Designing a minibinder against an LD-carboxypeptidase domain protein

The target is an LD-carboxypeptidase C-terminal domain-containing protein from Burkholderiales.

Target sequence: MEASDGKKSNRLAIEHAPLWGGNLAVLVSLLGTPYFPSAAQTAGGLLFLEDVGEHPYRIERMLTQLLHAGILGRQQAILLGQFTDYKLTAHDKGFKLQSVVNWLRSQLKVPVLTGLPFGHVPTKVLLPVGACCDLLVEGRDALLVWGHAHGHADHDGHDHH

Starting binder: DLREAARALVREARRRPDKGEDTDELMRALWKLLRKVQARGDLEAANKVARAMLRLAGIRSPRFYIRPRFFYFASDGDFRN

Predicted starting complex, target first:
């Protein structure tokens, strides 16, 4: 999917989505345990994933586990951060991280975003895990917004809107 | 002046959704402005610009945020591929 091919804008606008995720291998290791976030906590969410030192074949297998568990298809978007410090070999026959991204996009109807600046990289962004977020993405730009509706928020006739 | 430009663009961003007008060029200008005001450290202006951009994109969630926080990210290539 390209930002400029025959469309006025390649704008993605997602609202009211729980942000969750983290290290791919760690998250997959929690599947089927009480420590994996519940469906209620994660449905319609923004699932972010990154890893270090994992070969693209292993990344594909771990993503397949999440896919078959029904996790990925229930999200509003999959956010792929940085997957770093892996080694490719000649026996890989050209299989690389982009191959995994292409495959994943073929398996999902929801957007798969790449290139986000989180993971083990020089420029780090601390994500508000657990927050309900809005996401606006267009071309080279992304804006993630969240707020604090805490404590004594009121639904009985004095709703904020 | 950067603050005058921000004020003008935010006003248009609030007006155009109510009128159903095309917003693509305005949104592009708002992305550029957000980068500039954030680089200056003007967080109040940046918050106003970010909220206007969400409204322009049809996102209604700003009504549920008491004090919104945001991260703006830019890259050399597109986030979507």
């Amino acid at each position: 999917m390209e930002a400029s091919d025959g469309k006025k804008s390649n704008r993605l606008a997602i609202e009211h989505a729980p942000l969750w995720g983290g290290n791919l291998a760690v998250l997959v290791s929690l599947l089927g345990t009480p420590y994996f976030p519940s469906a209620a906590q994660t449905a319609g969410g923004l699932l972010f994933l990154e890893d270090v030192g994992e070969h693209p074949y292993r990344i594909e297998r771990m993503l397949t586990q999440l896919l078959h568990a029904g996790i990925l298809g229930r999200q509003q978007a999959i956010l792929l951060g940085q997957f770093t410090d892996y080694k490719l070999t000649a026996h890989d026959k050209g299989f690389k991280l982009q191959s995994v991204v292409n495959w994943l996009r073929s398996q999902l109807k929801v957007p798969v975003l790449t290139g986000l600046p989180f993971g083990h990289v020089p420029t780090k962004v601390l994500l508000p895990v657990g927050a309900c977020c809005d996401l606006l993405v267009e071309g080279r730009d992304a804006l993630l917004v969240w707020g604090h509706a805490h404590g004594h928020a009121d639904h009985d006739g004095h709703d904020h809107h | 002046d950067l603050r005058e430009a921000a004020r003008a663009l935010v006003r248009e961003a609030r007006r155009r959704p109510d009128k159903g007008e095309d917003t693509d060029e305005l949104m592009r200008a708002l992305w550029k402005l957000l980068r500039k005001v954030q680089a200056r450290g003007d967080l109040e202006a940046a918050n106003k610009v970010a909220r206007a951009m969400l409204r322009l994109a049809g996102i209604r969630s700003p009504r549920f945020y008491i004090r919104p926080r945001f991260f703006y990210f830019a890259s050399d290539g597109d986030f979507r591929n």

All structures and binding outcomes here are computational predictions, and none has been measured.

1. What does Phe70Tyr do to a binder strand residue that rests on the target's Leu143 and Val145? Computed binding goes up, and this variant becomes the best design so far. Tyr70 stays against Leu143 but leaves Val145. Its ring still suits a hydrophobic surface, though no new hydrogen bond appears to explain the gain.

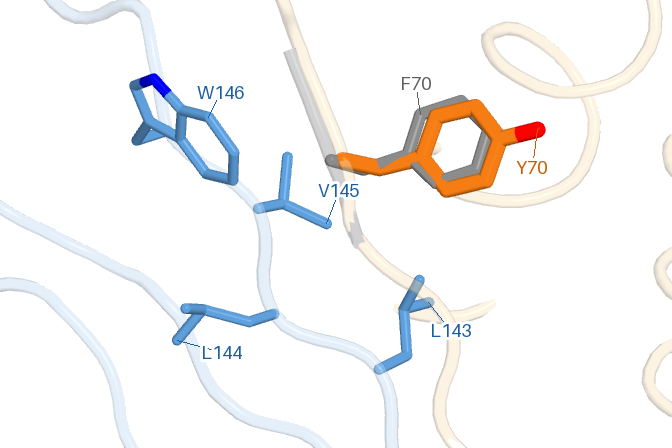
Phe70Tyr beside target Leu143 and Val145, with the old side chain gray, the new one orange and target residues blue. Here and below, any dashes link polar atoms that lie close in one sampled model; only those that persist from model to model count as bonds in the text.

2. Met27, in the binder's second helix, touches target Arg11 and Leu136, so how does Met27Arg fare? It is predicted to impair binding. Arg27 forms a salt bridge with target Glu138 but leaves Leu136, and binder Asp24 loses its salt bridge to Arg11. Placing a positive charge beside Arg11 probably costs more than the new pairing returns.

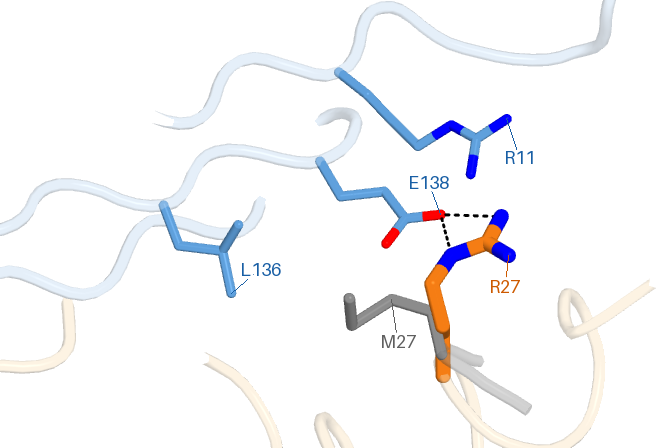
Met27Arg among target Arg11, Leu136 and Glu138.

3. What follows from Trp31Phe + Arg35Met + Arg69Gln? In the binder's second helix, Trp31 covers a target patch including Leu136 and Leu143 and hydrogen-bonds to Glu138, while Arg35 pairs with target Asp141. Strand residue Arg69 lies against target Trp146, bonded backbone to backbone. Computed binding goes down. The binder shifts, and although Phe31 and Gln69 preserve the packing, the Glu138 hydrogen bond and Asp141 salt bridge vanish. These losses may matter, but no single mutation can be blamed.

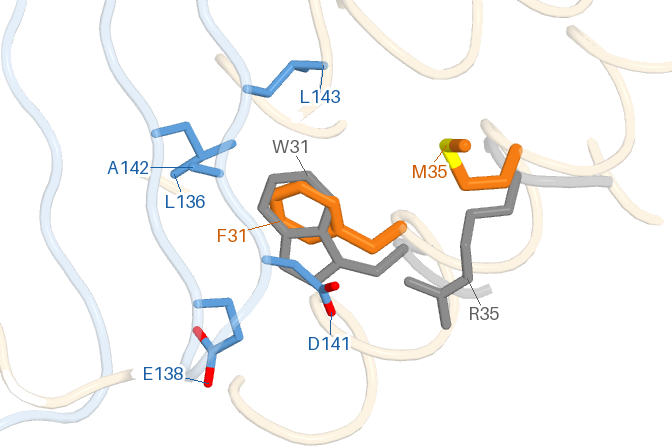
Trp31Phe + Arg35Met near target Glu138, Asp141 and Leu143, with the old binder overlaid on the new pose.

4. How does Tyr65Leu affect a binder loop residue that hydrogen-bonds to target Asp134 and lies along Val145 through His148? Predicted binding falls. Leu65 contacts only target Ala149. The site appears to favor tyrosine's broad ring and hydroxyl, both of which leucine lacks.

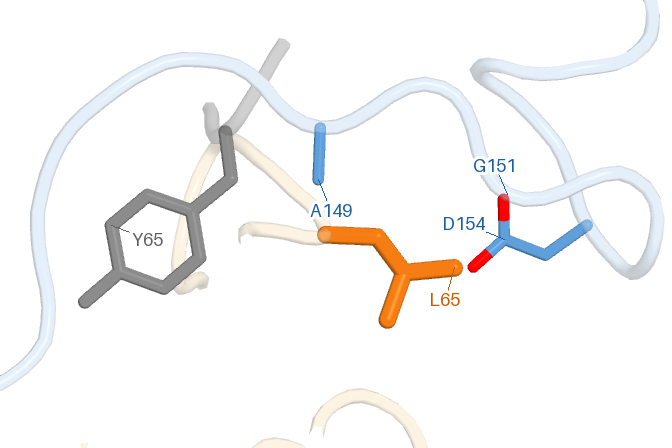
Tyr65Leu near target Ala149, with the old binder overlaid on the new pose.

5. What happens with Arg28Met + Phe64Met + Ile66Trp? Arg28, in the second helix, has no lasting target contact. Phe64, in the fourth helix, and Ile66, in the following loop, make backbone hydrogen bonds to target Ala149 and Gly147, respectively. Computed binding drops sharply. All three new residues merely graze the target, and both bonds are gone. The new shapes may unsettle this stretch of backbone, though their effects cannot be separated.

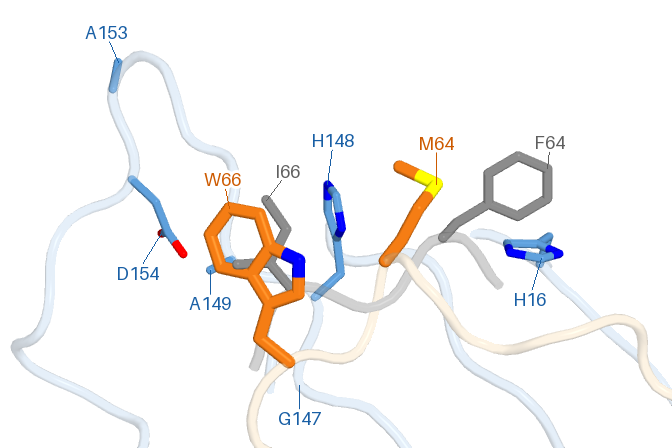
Phe64Met + Ile66Trp near target Gly147, His148 and Ala149.

6. Binder loop residue Ile59 nestles against target Ala13, Glu15 and Asp134, so what does Ile59His do? It is predicted to impair binding severely. The binder can no longer be placed reliably, leaving its new contacts unknown. A branched hydrophobic side chain probably fits here better than a flat, polar ring, despite the acidic neighbors.

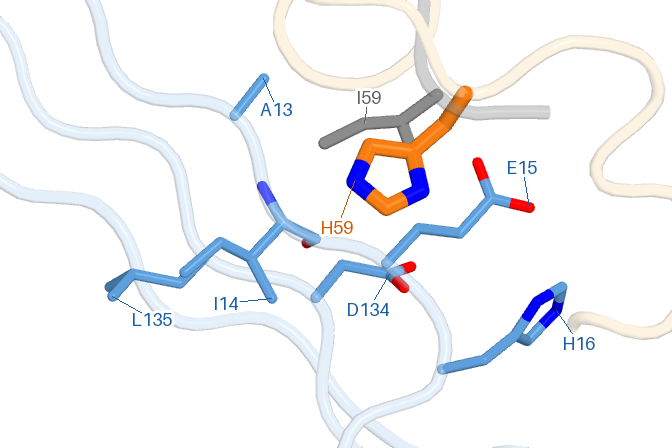
Ile59His overlaid on the earlier design's pose, near target Ala13, Glu15 and Asp134.

7. What is the effect of Phe73Trp, where the binder's strand touches target Pro117 and Ala142? Computed binding is about unchanged, and the mutation is not kept. Trp73 also reaches target Leu79, Gly115, Leu116 and Leu135 and hydrogen-bonds to the Thr114 backbone. However, binder Phe79 loses its contacts with Thr114 and Gly115, so gains and losses may cancel.

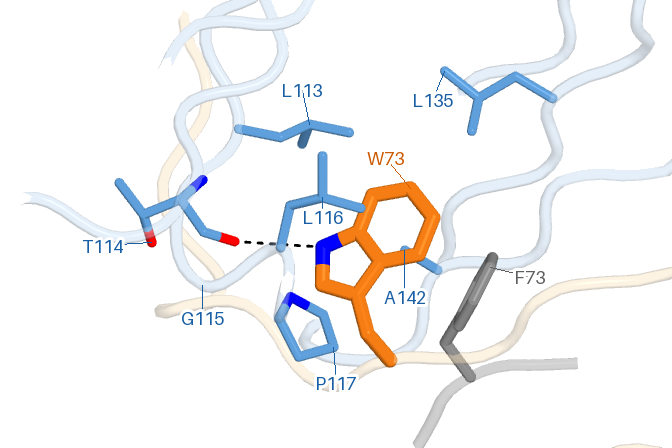
Phe73Trp among target Thr114, Leu116, Pro117, Leu135 and Ala142.

8. How does Phe64Arg fare, given the backbone bond between Phe64 and target Ala149? Predicted binding holds roughly level, and Phe64 stays. Arg64 instead rests on target His16 and hydrogen-bonds to it, apparently an even trade.

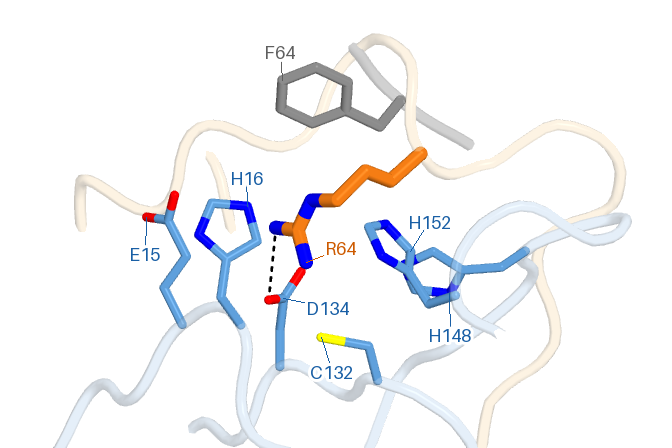
Phe64Arg near target Glu15, His16 and His148.

9. What does Arg69Glu do to the strand residue that lies on target Trp146 and bonds to its backbone? Computed binding goes far down. Glu69 keeps both contacts, but the binder shifts, Ser61 loses its hydrogen bond to target Asp134, and binder Tyr65 leaves Trp146. The reversed charge may be unwelcome on a target face bearing several acidic residues.

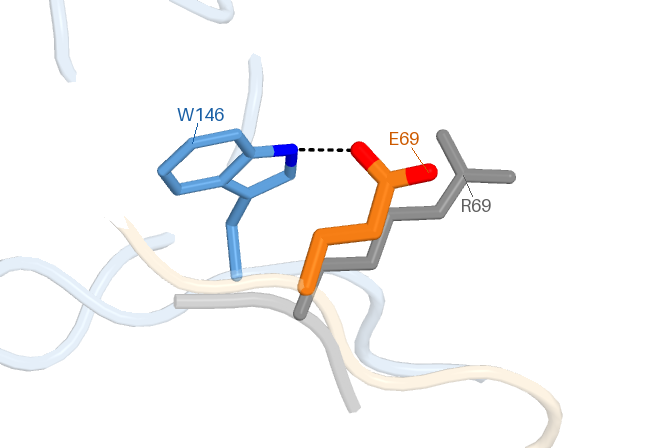
Arg69Glu beside target Trp146.

10. Arg28 has no stable partner on the target, so what comes of Arg28Thr? The mutation is predicted to impair binding greatly. Thr28 has no partner either, so local contacts do not explain the result. Elsewhere, binder Met27 leaves target Arg11 and binder Ile66 leaves target Ala149. One possibility is that threonine, branched close to the backbone, disturbs the helix.

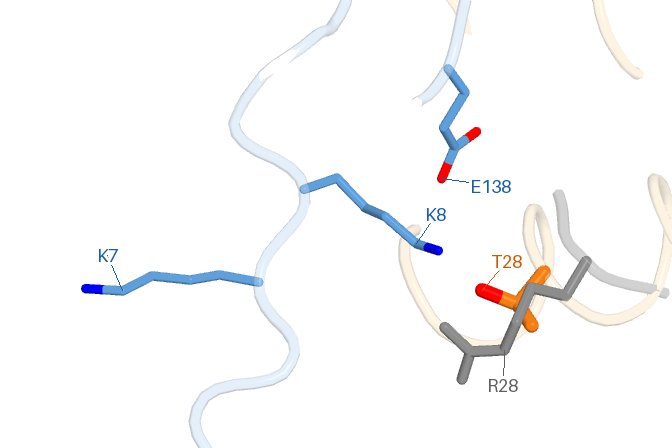
Arg28Thr with target Lys7, Lys8 and Glu138.

11. What about Ala50Leu, where the binder's third helix meets target Leu143? Computed binding declines. Leu50 touches target Val145 instead, while binder Met53 loses Leu143 and binder Met27 loses target Arg11 and Leu136. The extra bulk probably keeps the helices from settling closely.

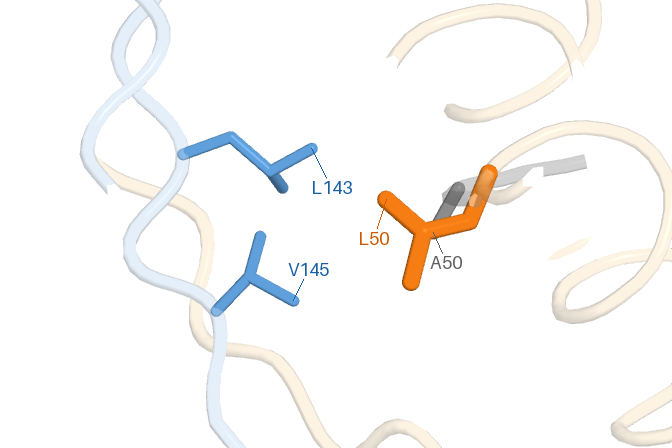
Ala50Leu beside target Leu143 and Val145.

12. How does the design respond to Arg35Asn + Ile66Val + Asp76Glu? Arg35 pairs with target Asp141, Ile66 contacts target Gly147 and Ala149, and loop residue Asp76 has a backbone hydrogen bond to target Arg140. Predicted binding falls steeply. Asn35 and Val66 make no lasting contact, and Glu76 only brushes Arg140. Loosening three separate attachments could explain the drop, but each one's share is unknown.

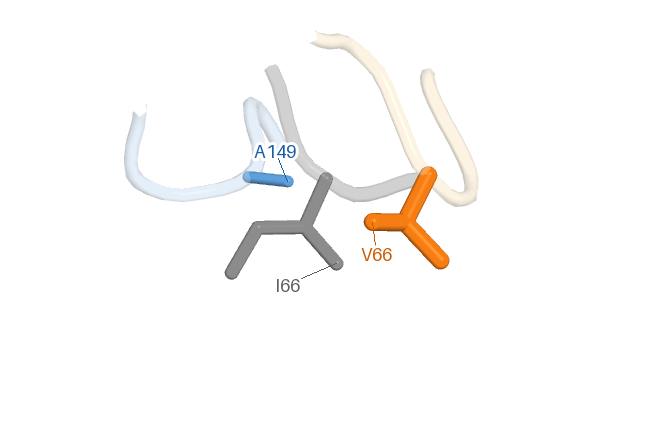
Ile66Val near target Ala149, with the old binder overlaid on the new pose.

13. What results from Arg28Tyr + Met53Leu + Phe73Trp? Arg28 lacks a steady partner, Met53 in the third helix touches target Leu136 and Leu143, and Phe73 touches target Pro117 and Ala142. The combination is predicted to improve binding and becomes the best design so far. Tyr28 remains unpartnered and Leu53 only skims Leu136, while Trp73 fills a largely hydrophobic target pocket including Leu79, Leu113, Leu116 and Leu135 and bonds to the Thr114 backbone. Binder Leu54 now reaches Leu136 and Leu143. Since Phe73Trp alone made little difference, the gain seems to need at least one of the helix mutations.

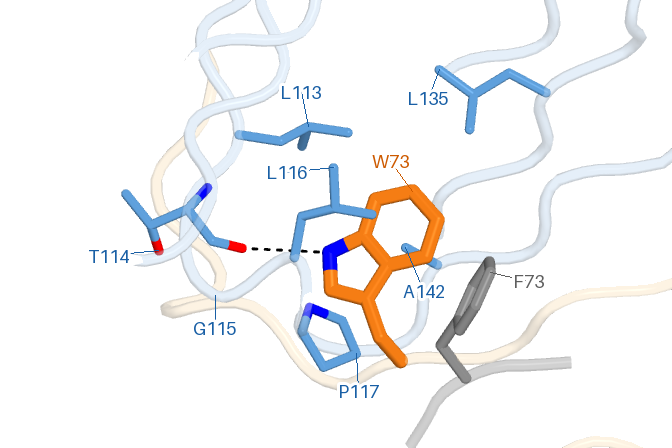
Phe73Trp among target Leu113, Thr114, Leu116, Pro117 and Leu135.

14. What does Arg60Lys change in the fourth helix, where Arg60 makes a backbone hydrogen bond to target Glu15? Computed binding stays about the same, and Arg60 is retained. Lys60 keeps both the bond and the positive charge, which likely explains the tolerance.

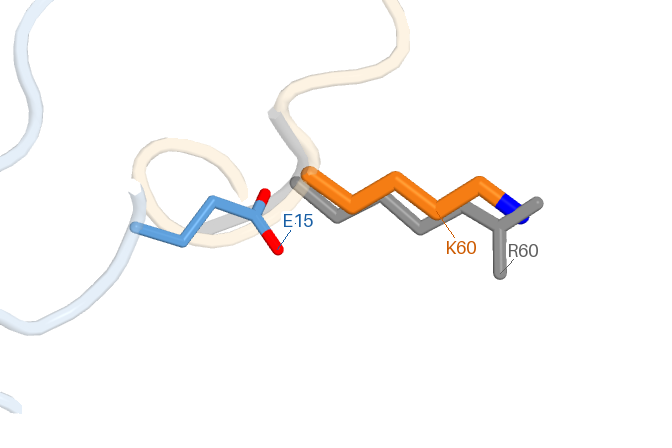
Arg60Lys beside target Glu15.

15. How does Leu53Ala + Phe64Leu + Phe71His fare? Leu53 skims target Leu136, and Phe64 now bonds to the backbone of target His150. Strand residue Phe71 sits among target Leu116, Pro117, Val125, Leu127 and Trp146. Computed binding goes down. Ala53 and Leu64 make only glancing contact, and the His150 bond is lost. His71 gains a hydrogen bond to the target's Leu126 backbone but gives up Leu116, Pro117 and Leu127. Reduced hydrophobic packing is a plausible cause, although this variant does not isolate it.

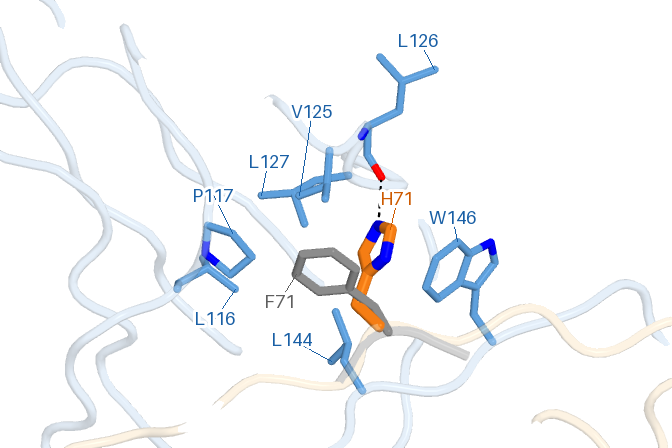
Phe71His among target Leu116, Pro117, Val125, Leu126, Leu127 and Trp146.

16. What happens with Ala57Leu + Trp73Tyr + Ala74Pro? Ala57, in the third helix, rests on target Leu136, Trp73 occupies its pocket, and its strand neighbor Ala74 lightly touches target Thr114, Gly115 and Arg140. Computed binding plunges, and the modelled complex is too uncertain to assign contacts. Proline may distort the strand, leucine may crowd Leu136, or tyrosine may fit the pocket poorly.

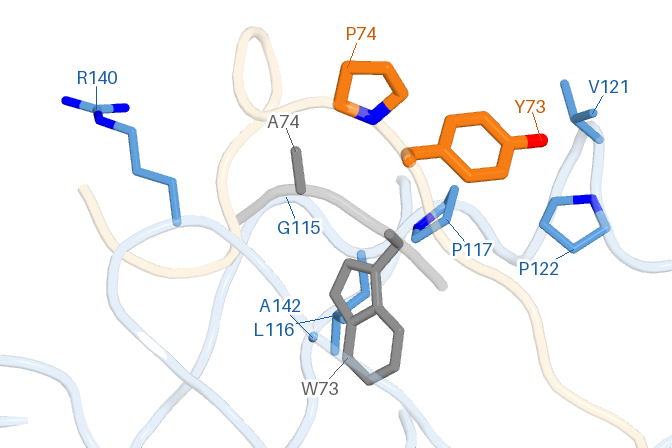
Trp73Tyr + Ala74Pro near target Gly115, Pro117, Arg140 and Ala142.

The best design overall is variant 13, which carries Arg28Tyr + Met53Leu + Phe70Tyr + Phe73Trp. Its interface is modelled with confidence, and its predicted binding is far better than that of the starting binder.

Final binder: DLREAARALVREARRRPDKGEDTDELMYALWKLLRKVQARGDLEAANKVARALLRLAGIRSPRFYIRPRYFYWASDGDFRN

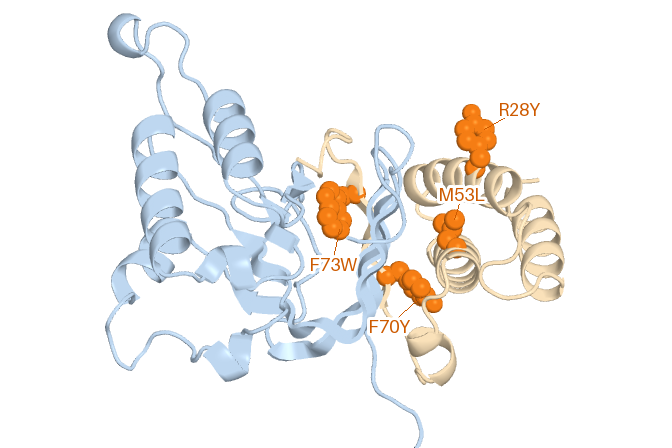
The final complex, with the target pale blue, the binder pale orange and side chains that differ from the start as orange spheres.

The predictions favor a binder strand whose backbone pairs with target Ala142, Leu144 and Trp146, with aromatic side chains at binder positions 70, 71 and 73 covering the hydrophobic surface nearby. Tyrosine is preferred at 70, while 73 accepts phenylalanine or tryptophan. On the binder's helices, Trp31 and Leu54, together with small alanines at 50 and 57, cover target Leu136 and Leu143. In the loops, the models favor branched, hydrophobic Ile59 and hydrogen-bonding Tyr65, with Ile66 and Phe79 adding packing. Binder Asp24, Arg35 and Asp76 supply opposite charges for target Arg11, Asp141 and Arg105, respectively.

The predictions tolerate lysine at binder position 60 and arginine at 64. They argue against arginine at 27, threonine at 28, leucine's bulk at 50, histidine at 59, leucine at 65 and glutamate at 69. Histidine at 71, proline at 74 and losing the salt bridge at 35 also look unfavorable, though that evidence comes only from combined mutations.